# A minibinder for a DUF6266 protein, one replacement at a time

The starting design is a helical minibinder of 63 residues that lies against helices and a short loop of its target, a DUF6266 family protein from Sphingobacterium.

Target sequence: MVKKAPTPAQLRVRETFKIARAFLAPLNGLIKKGFAEQAKRKRSLPFGQAMSHTLRIAIRYEAERPVVDPSLVLLSDGSISPANMPILTREKDRIIVTHTVPSGNLYPLDDQIILCAYQVEKGYAFINEKVWRRYDGQAILHLPEGFEADSFHVYLLLCDRKGKKYARSRYLGYSTK

Starting design: NAVKEAKAILDQGLPPEELKKKAREVVEKYKDSELAPDIITFGLMVENDIPIEDLREYLSELQ

The two are predicted to dock like this:
């Protein structure tokens, strides 16, 4: 059945939902963990929480066309304290994030650091294979062979030792080779 | 629950007006219960004539 042509407003709404879902879908494995705590509190599902935030906060309009701004997207949210002063560095085959490890024992230093390198155009994301902890002061994500020339949007997540509670994620930047 | 019921509505092959009516009924049924935010988003998508295929993809990602 052929539908009537949508109005300009209908096209914008359709496109907005489509680009938000398409942006988040490759990351849903991480989102299901990163939003699990907040989704339970909100009586919602993790993807629903990520989608709601993206639609409300992360949509920009360029020439009346909606686009997702990766710097405004969250991959996790919850009760864990974020990393202090994270700095992103790109090397040929790896992404390195350093952060300040606080003195004084005010938070669990064994929280896990998760780096997510997201190639939006190709729909792939990589996370660090080695477990890094807050006390390490750094985390390293090794890029697989064949992806060393790719550019990535990099997100920083932290979770507790058991992987059940998460910090609000941070966008660190667009990493080019 | 609400996601299964929404999926079942999509499988009925309803005309647009009937789909909107059924979606409004599901939203009203669950708006004060578990998954209310997710089902409200589904309802908004249906009201804005989002294609069935995209509605299915959204519901799939929720699970």
């Amino acid at each position: 059945m052929v539908k009537k042509a949508p109005t300009p407003a209908q096209l914008r709404v359709r496109e907005t939902f489509k680009i938000a879902r398409a942006f988040l879908a490759p990351l849903n494995g991480l989102i299901k963990k990163g939003f699990a705590e907040q989704a339970k509190r909100k009586r919602s599902l993790p993807f629903g929480q990520a989608m709601s935030h993206t639609l409300r906060i992360a949509i920009r309009y360029e020439a009346e066309r909606p686009v997702v701004d990766p710097s405004l997207v969250l991959l996790s949210d919850g009760s864990i304290s974020p990393a202090n002063m994270p700095i992103l560095t790109r090397e040929k085959d790896r992404i390195i994030v350093t952060h300040t490890v606080p003195s004084g024992n005010l938070y669990p230093l064994d929280d896990q650091i998760i780096l997510c390198a997201y190639q939006v155009e190709k729909g792939y994301a990589f996370i660090n294979e080695k477990v890094w902890r807050r006390y390490d002061g750094q985390a390293i994500l090794h890029l697989p062979e064949g992806f060393e020339a790719d550019s990535f949007h990099v997100y920083l997540l932290l979770c507790d030792r058991k992987g059940k509670k998460y910090a609000r994620s941070r966008y660190l930047g667009y990493s080019t080779k | 629950n609400a996601v299964k019921e929404a999926k079942a509505i999509l499988d009925q092959g309803l005309p647009p007006e009937e789909l909107k009516k059924k979606a409004r009924e599901v939203v009203e049924k669950y708006k004060d219960s578990e998954l209310a935010p997710d089902i409200i988003t589904f309802g908004l998508m249906v009201e804005n004539d989002i294609p069935i295929e995209d509605l299915r993809e959204y519901l799939s990602e929720l699970q």

The binder's L35, P37 and D38, around the beginning of helix 3, hold the target loop formed by R43, S44 and L45. Further along, binder residues M45, N48, D49 and I50 cover the target's V13, R14 and F17. From helix 4 and the tail, the binder's E57, E61, L62 and Q63 reach the target's R21, A25, N28, K32, L45 and F47.

All structures and binding outcomes here are computed predictions, not measurements. Each trial makes a replacement in the working design, meaning the best so far, and is compared with it.

## Trial 1: Q63G

Q: Is Q63G predicted to give a better binder, a worse one, or an equivalent?

A: A worse one. The binder's terminal Q63 has a backbone hydrogen bond with the target's K32, whereas glycine makes no lasting contact. Glycine's flexibility probably loosens the tail, so even a backbone bond can depend on the side chain.

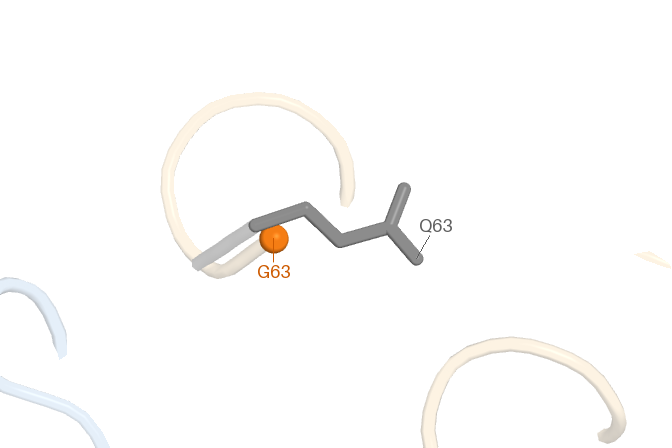
Q63G, with the old side chain gray and the new residue orange; target residues, blue in close-ups, are too distant to appear here. Dashes in these pictures mark polar contacts in a single prediction; some don't hold up in repeat predictions, and the text doesn't count them.

## Trial 2: D38P

Q: Is predicted binding preserved, improved, or reduced following D38P?

A: Greatly reduced. In helix 3, the binder's D38 rests against the target's S44 and hydrogen-bonds to both S44 and the backbone of L45. With proline, the binder cannot be placed reliably, probably because the carboxylate that holds this loop is gone.

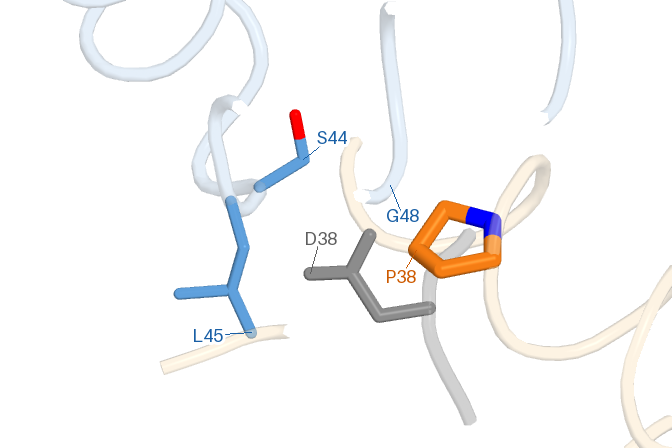
D38P beside the target's S44, L45 and G48.

## Trial 3: M45I

Q: Compared with the working design, does M45I improve binding?

A: No, predicted binding declines sharply. Either side chain at this helix 3 position contacts the target's F17, and the binder's Y58 now reaches F17 too, so the contacts do not explain the loss. Isoleucine, which branches near the backbone, may fit less well than flexible methionine.

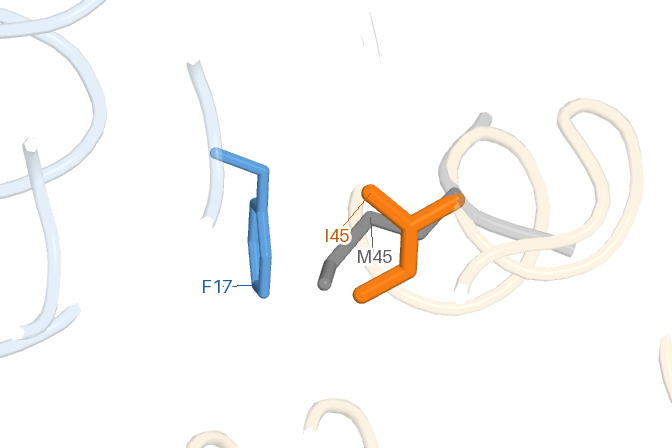
M45I next to the target's F17.

## Trial 4: P37W

Q: What, in brief, is the predicted consequence of P37W?

A: Much reduced binding. The binder's P37, early in helix 3, nestles against the target's S44, while the tryptophan variant finds no convincing position. The large indole ring may not fit where compact proline does.

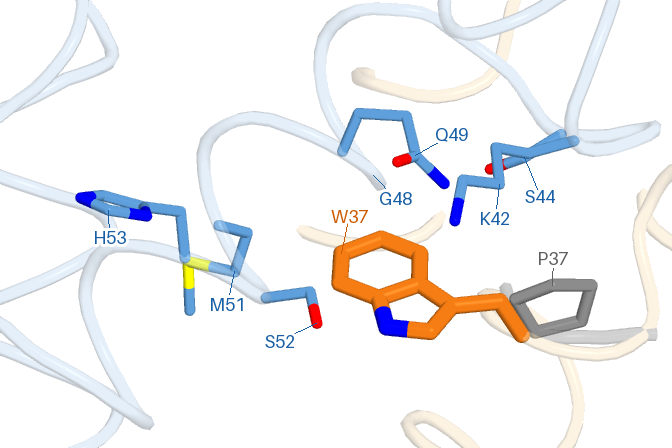
P37W laid onto the earlier design's pose, with the target's K42, S44, G48, Q49, M51, S52 and H53.

## Trial 5: E34V

Q: Does E34V weaken predicted binding?

A: Yes, it does. Glutamate and valine at this binder loop position both only graze the target's R43, so the contacts offer little explanation. Removing a negative charge near that arginine may cost some attraction.

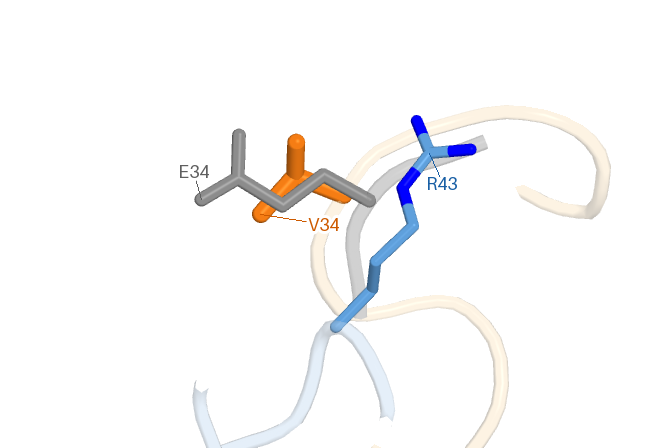
E34V near the target's R43.

## Trial 6: P37S

Q: P37S: keep or toss, binding-wise?

A: Toss; predicted binding worsens greatly. Where proline sits against the target's S44, serine merely brushes R43 and S44. The binder's L35 also loses its backbone-to-backbone hydrogen bond with R43 and its packing against S44. Since both a small and a large substitute fare badly, proline's rigid shape probably positions this stretch.

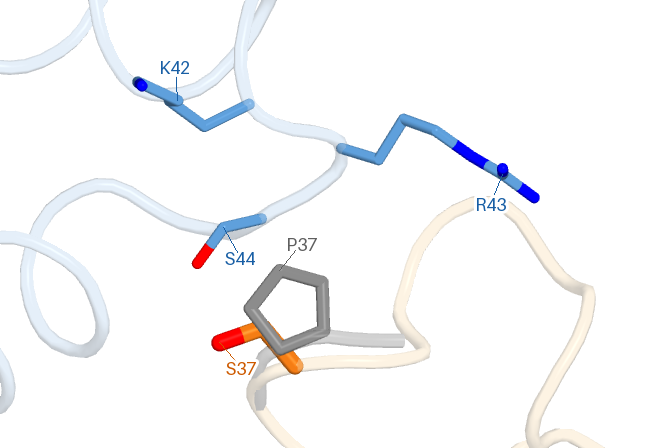
P37S with the target's K42, R43 and S44.

## Trial 7: N48Y

Q: How does N48Y rate: better binder, worse binder, or equivalent?

A: A far worse binder, by prediction. The binder's N48, late in helix 3, leans on the target's V13, and with tyrosine no dependable complex emerges. An aromatic ring might seem a good partner for valine, but it may be too bulky here.

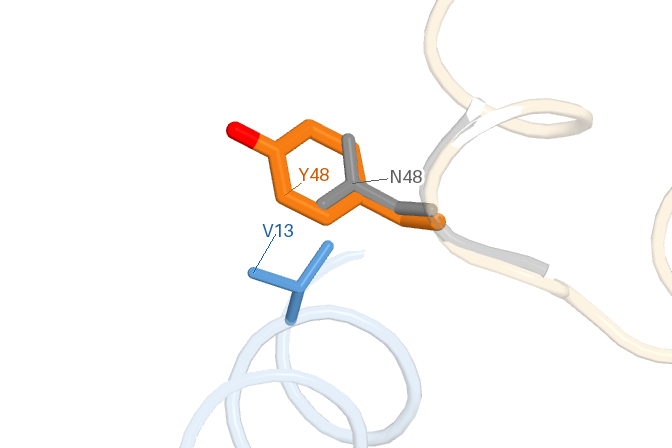
N48Y beside the target's V13.

## Trial 8: T41D

Q: Does T41D preserve, improve, or reduce modelled binding?

A: It reduces it severely. The binder's T41, in helix 3, only skims the target's F17, yet aspartate leaves the binder's placement uncertain. A likely reason is the cost of stripping water from a charged group beside a nonpolar ring.

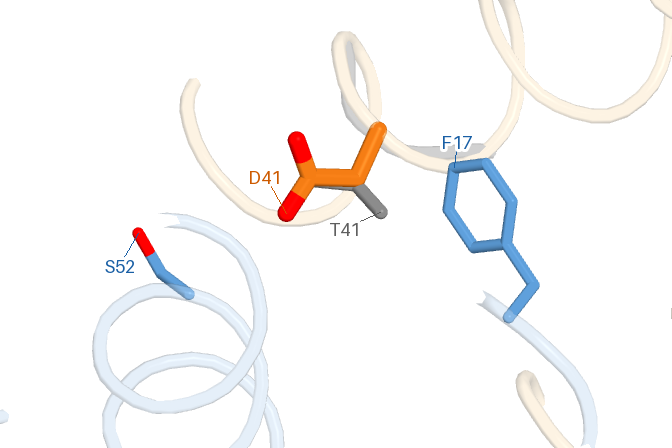
T41D laid onto the earlier design's pose, with the target's F17 and S52.

## Trial 9: M45R

Q: Is the M45R version expected to bind better than the working design?

A: No, far worse. The binder's methionine lies against the target's F17, while the arginine variant has no trustworthy bound arrangement. Arginine is long and flexible too, but its charge probably suits neither this nonpolar patch nor the target's nearby R14. Together with M45I, this suggests that both shape and nonpolar character matter.

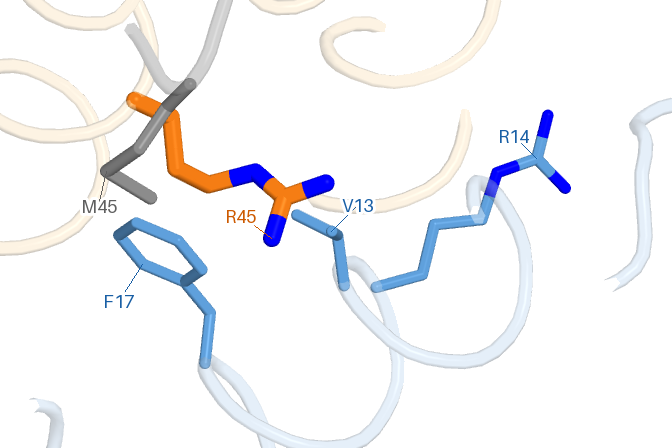
M45R with the target's V13, R14 and F17.

## Trial 10: D38G

Q: How would you summarise the predicted effect of D38G?

A: Greatly reduced binding. Glycine keeps none of aspartate's contacts with the target's S44 and L45. The binder shifts, and its L35 loses hold of R43, S44 and L45. Proline and glycine both remove the carboxylate, which points to D38 as an anchor, although either could also disturb the helix.

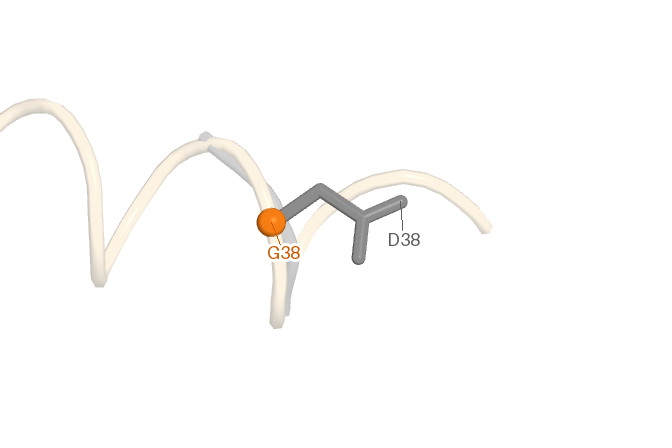
D38G, with the old binder laid onto the new pose and no target residue near enough to draw.

## Trial 11: I50V

Q: Does I50V weaken predicted binding?

A: No, it strengthens it, and V50 enters the working design. In the binder loop after helix 3, isoleucine contacts the target's V13, R14 and F17; valine, one carbon smaller, keeps only R14 and F17. The lost contact does not explain the gain, though the shorter nonpolar side chain may settle more comfortably.

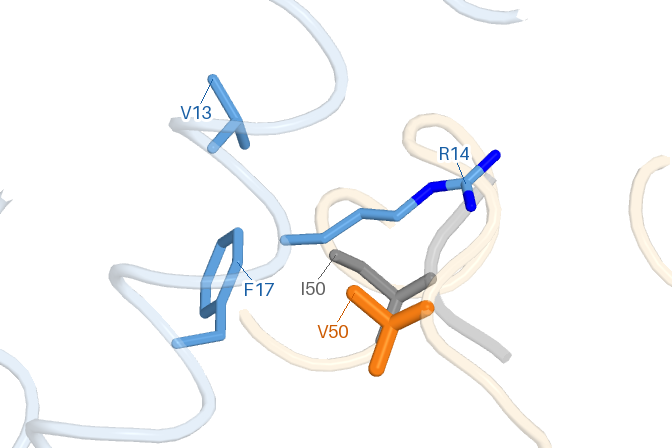
I50V alongside the target's V13, R14 and F17.

## Trial 12: D38P

Q: D38P, now with V50 present: keep or toss?

A: Toss; predicted binding again worsens greatly. The binder gives up the aspartate that hydrogen-bonds to the target's S44 and L45, and no reliable placement remains. An improvement elsewhere apparently cannot make up for this anchor.

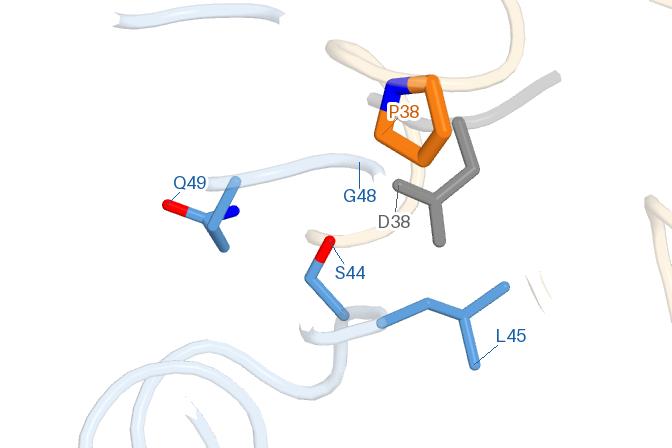
D38P with the target's S44, L45, G48 and Q49.

## Trial 13: S33F

Q: Is S33F a better, worse, or equivalent binder in the predictions?

A: A better binder, so F33 joins V50 in the working design. Like serine, phenylalanine in this binder loop hardly meets the target's R43, but the neighbouring E34 gains a salt bridge with that arginine. The benefit may be indirect, with the ring favouring a loop shape that presents the glutamate.

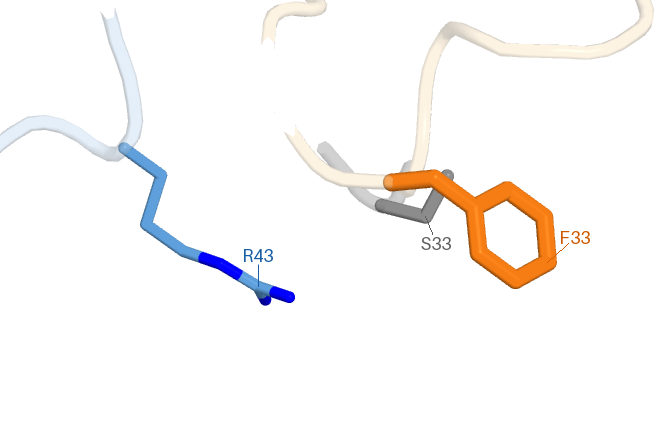
S33F near the target's R43.

## Trial 14: E34D

Q: Following E34D, is computed binding preserved, improved, or reduced?

A: Preserved, at about the same level, and the working design retains E34. Aspartate keeps both the packing and the salt bridge with the target's R43, suggesting that charge matters more than length here. The binder's Y58 loses contact with the target's F47 at no evident cost.

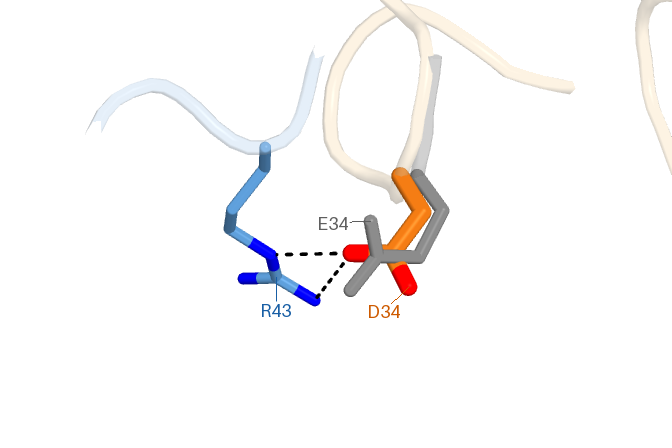
E34D beside the target's R43.

## Trial 15: Q63K

Q: Set against the working design, does Q63K improve binding?

A: No, predicted binding falls steeply. The backbone hydrogen bond between the binder's tail and the target's K32 gives way to a glancing contact. Glycine loses this bond too, and lysine may add repulsion between two positive charges.

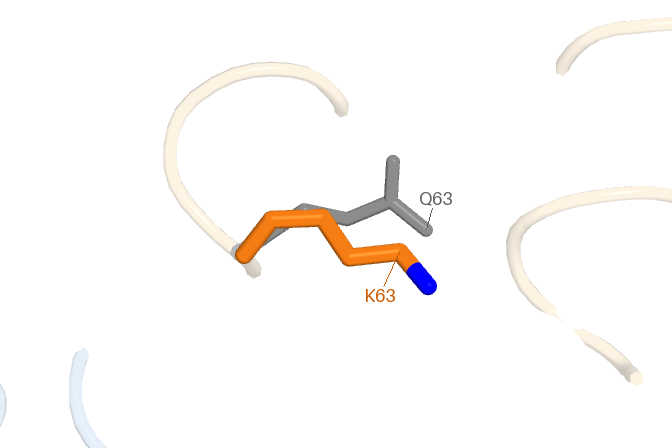
Q63K, with no target residue close enough to be shown.

## Trial 16: E61F

Q: What is E61F predicted to do?

A: Reduce binding drastically. In helix 4, the binder's E61 fits against the target's A25 and F47 and makes side-chain and backbone hydrogen bonds with N28. The phenylalanine variant cannot be positioned with any certainty. Its ring cannot replace the side-chain bond and may crowd the site.

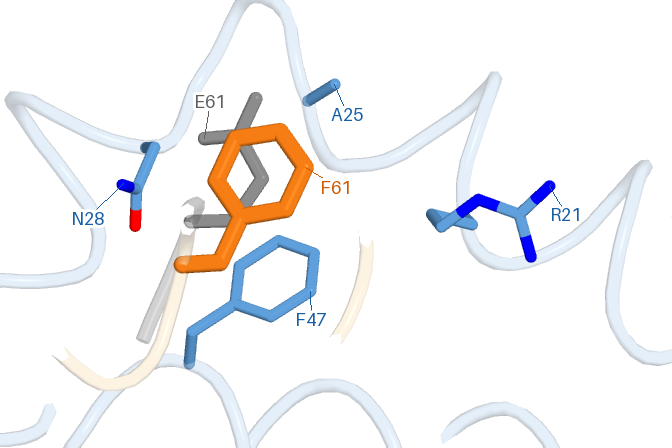
E61F among the target's R21, A25, N28 and F47.

## Trial 17: D49G

Q: Is D49G expected to weaken binding?

A: Yes, it is. This binder loop position keeps its backbone hydrogen bond with the target's R14. Farther off, however, the binder's E34 loses its packing and salt bridge with R43, and P37 comes away from S44. A more flexible loop may alter how the other end of helix 3 sits.

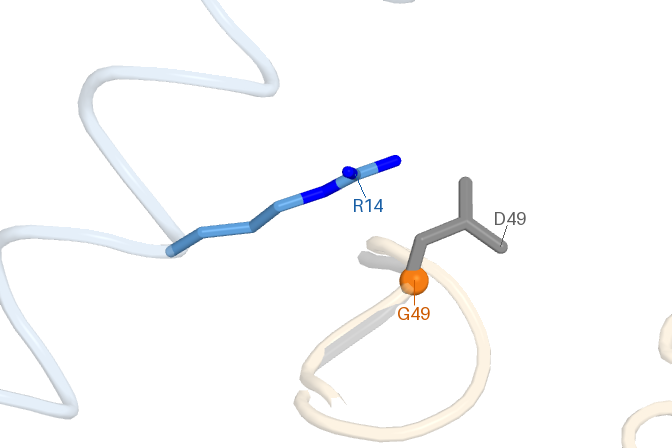
D49G next to the target's R14.

## Trial 18: T41Y

Q: As far as binding goes, is T41Y one to keep or toss?

A: Toss; predicted binding is far worse. Threonine scarcely reaches the target's F17, whereas tyrosine presses against F17 and L55. The binder's M45 gains contact with V13 and its Y58 with F17, but its E34 loses the salt bridge to R43. The ring may wedge the partners out of their preferred fit, so added contacts need not help.

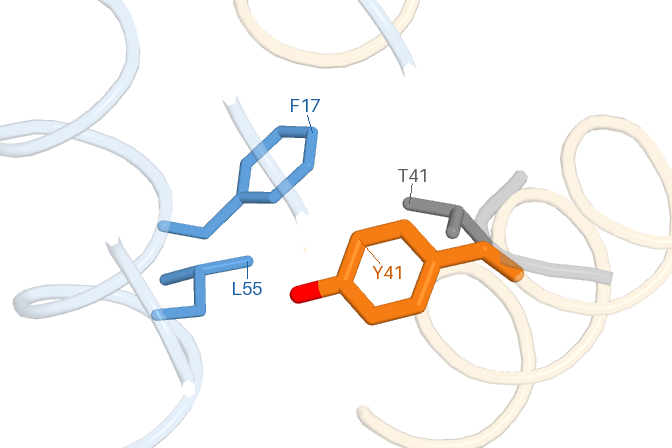
T41Y with the target's F17 and L55.

## Trial 19: E57I

Q: Does the E57I version improve on the working design's predicted binding?

A: No, it declines greatly. Both residues at this helix 4 position lie against the target's R21, but the binder loses the salt bridge from E34 to R43 and the packing of Y58 against M51. Glutamate has no salt bridge with R21 in the working design, yet its charge probably still suits that arginine better than a branched hydrocarbon does.

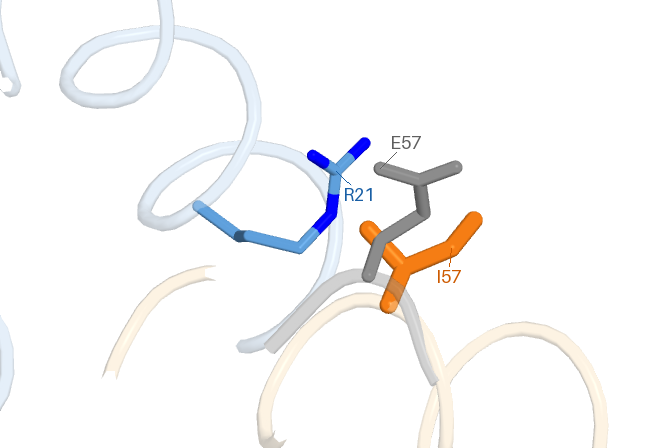
E57I beside the target's R21.

## What this target wants from a binder

The best design overall is S33F/I50V, which has a confidently modelled interface and is predicted to bind far better than the start.

Final design: NAVKEAKAILDQGLPPEELKKKAREVVEKYKDFELAPDIITFGLMVENDVPIEDLREYLSELQ

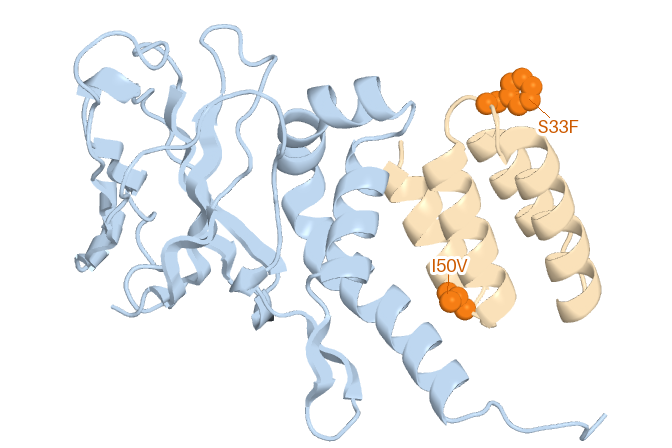
The whole final complex, with the target pale blue, the binder pale orange and the changed side chains, F33 and V50, as orange spheres.

At the target loop from R43 to L45, the predictions favour a binder with the backbone pairing and packing of L35, a rigid proline at 37 and a hydrogen-bonding aspartate at 38. They also favour phenylalanine at 33 and either acidic residue at 34, facing R43.

Around the target's V13, R14 and F17, they favour side chains of moderate size: flexible, nonpolar methionine at binder position 45 and valine at 50, flanked by T41, N48 and D49. Along helix 4, they favour glutamate at 57, facing the target's R21, and at 61, bonding to N28, with Q63 holding the tail to K32. The binder's Y58 and L62 supply nonpolar packing around the target's F47, though no trial tests them.

The changes to avoid, on these predictions, are bulky rings at binder positions 37, 41, 48 and 61, new charges beside the target's F17, isoleucine at 45 or 57, lysine at 63, and glycine at 38, 49 or 63. The predictions favour keeping the polar anchors and a close fit over simply adding contacts.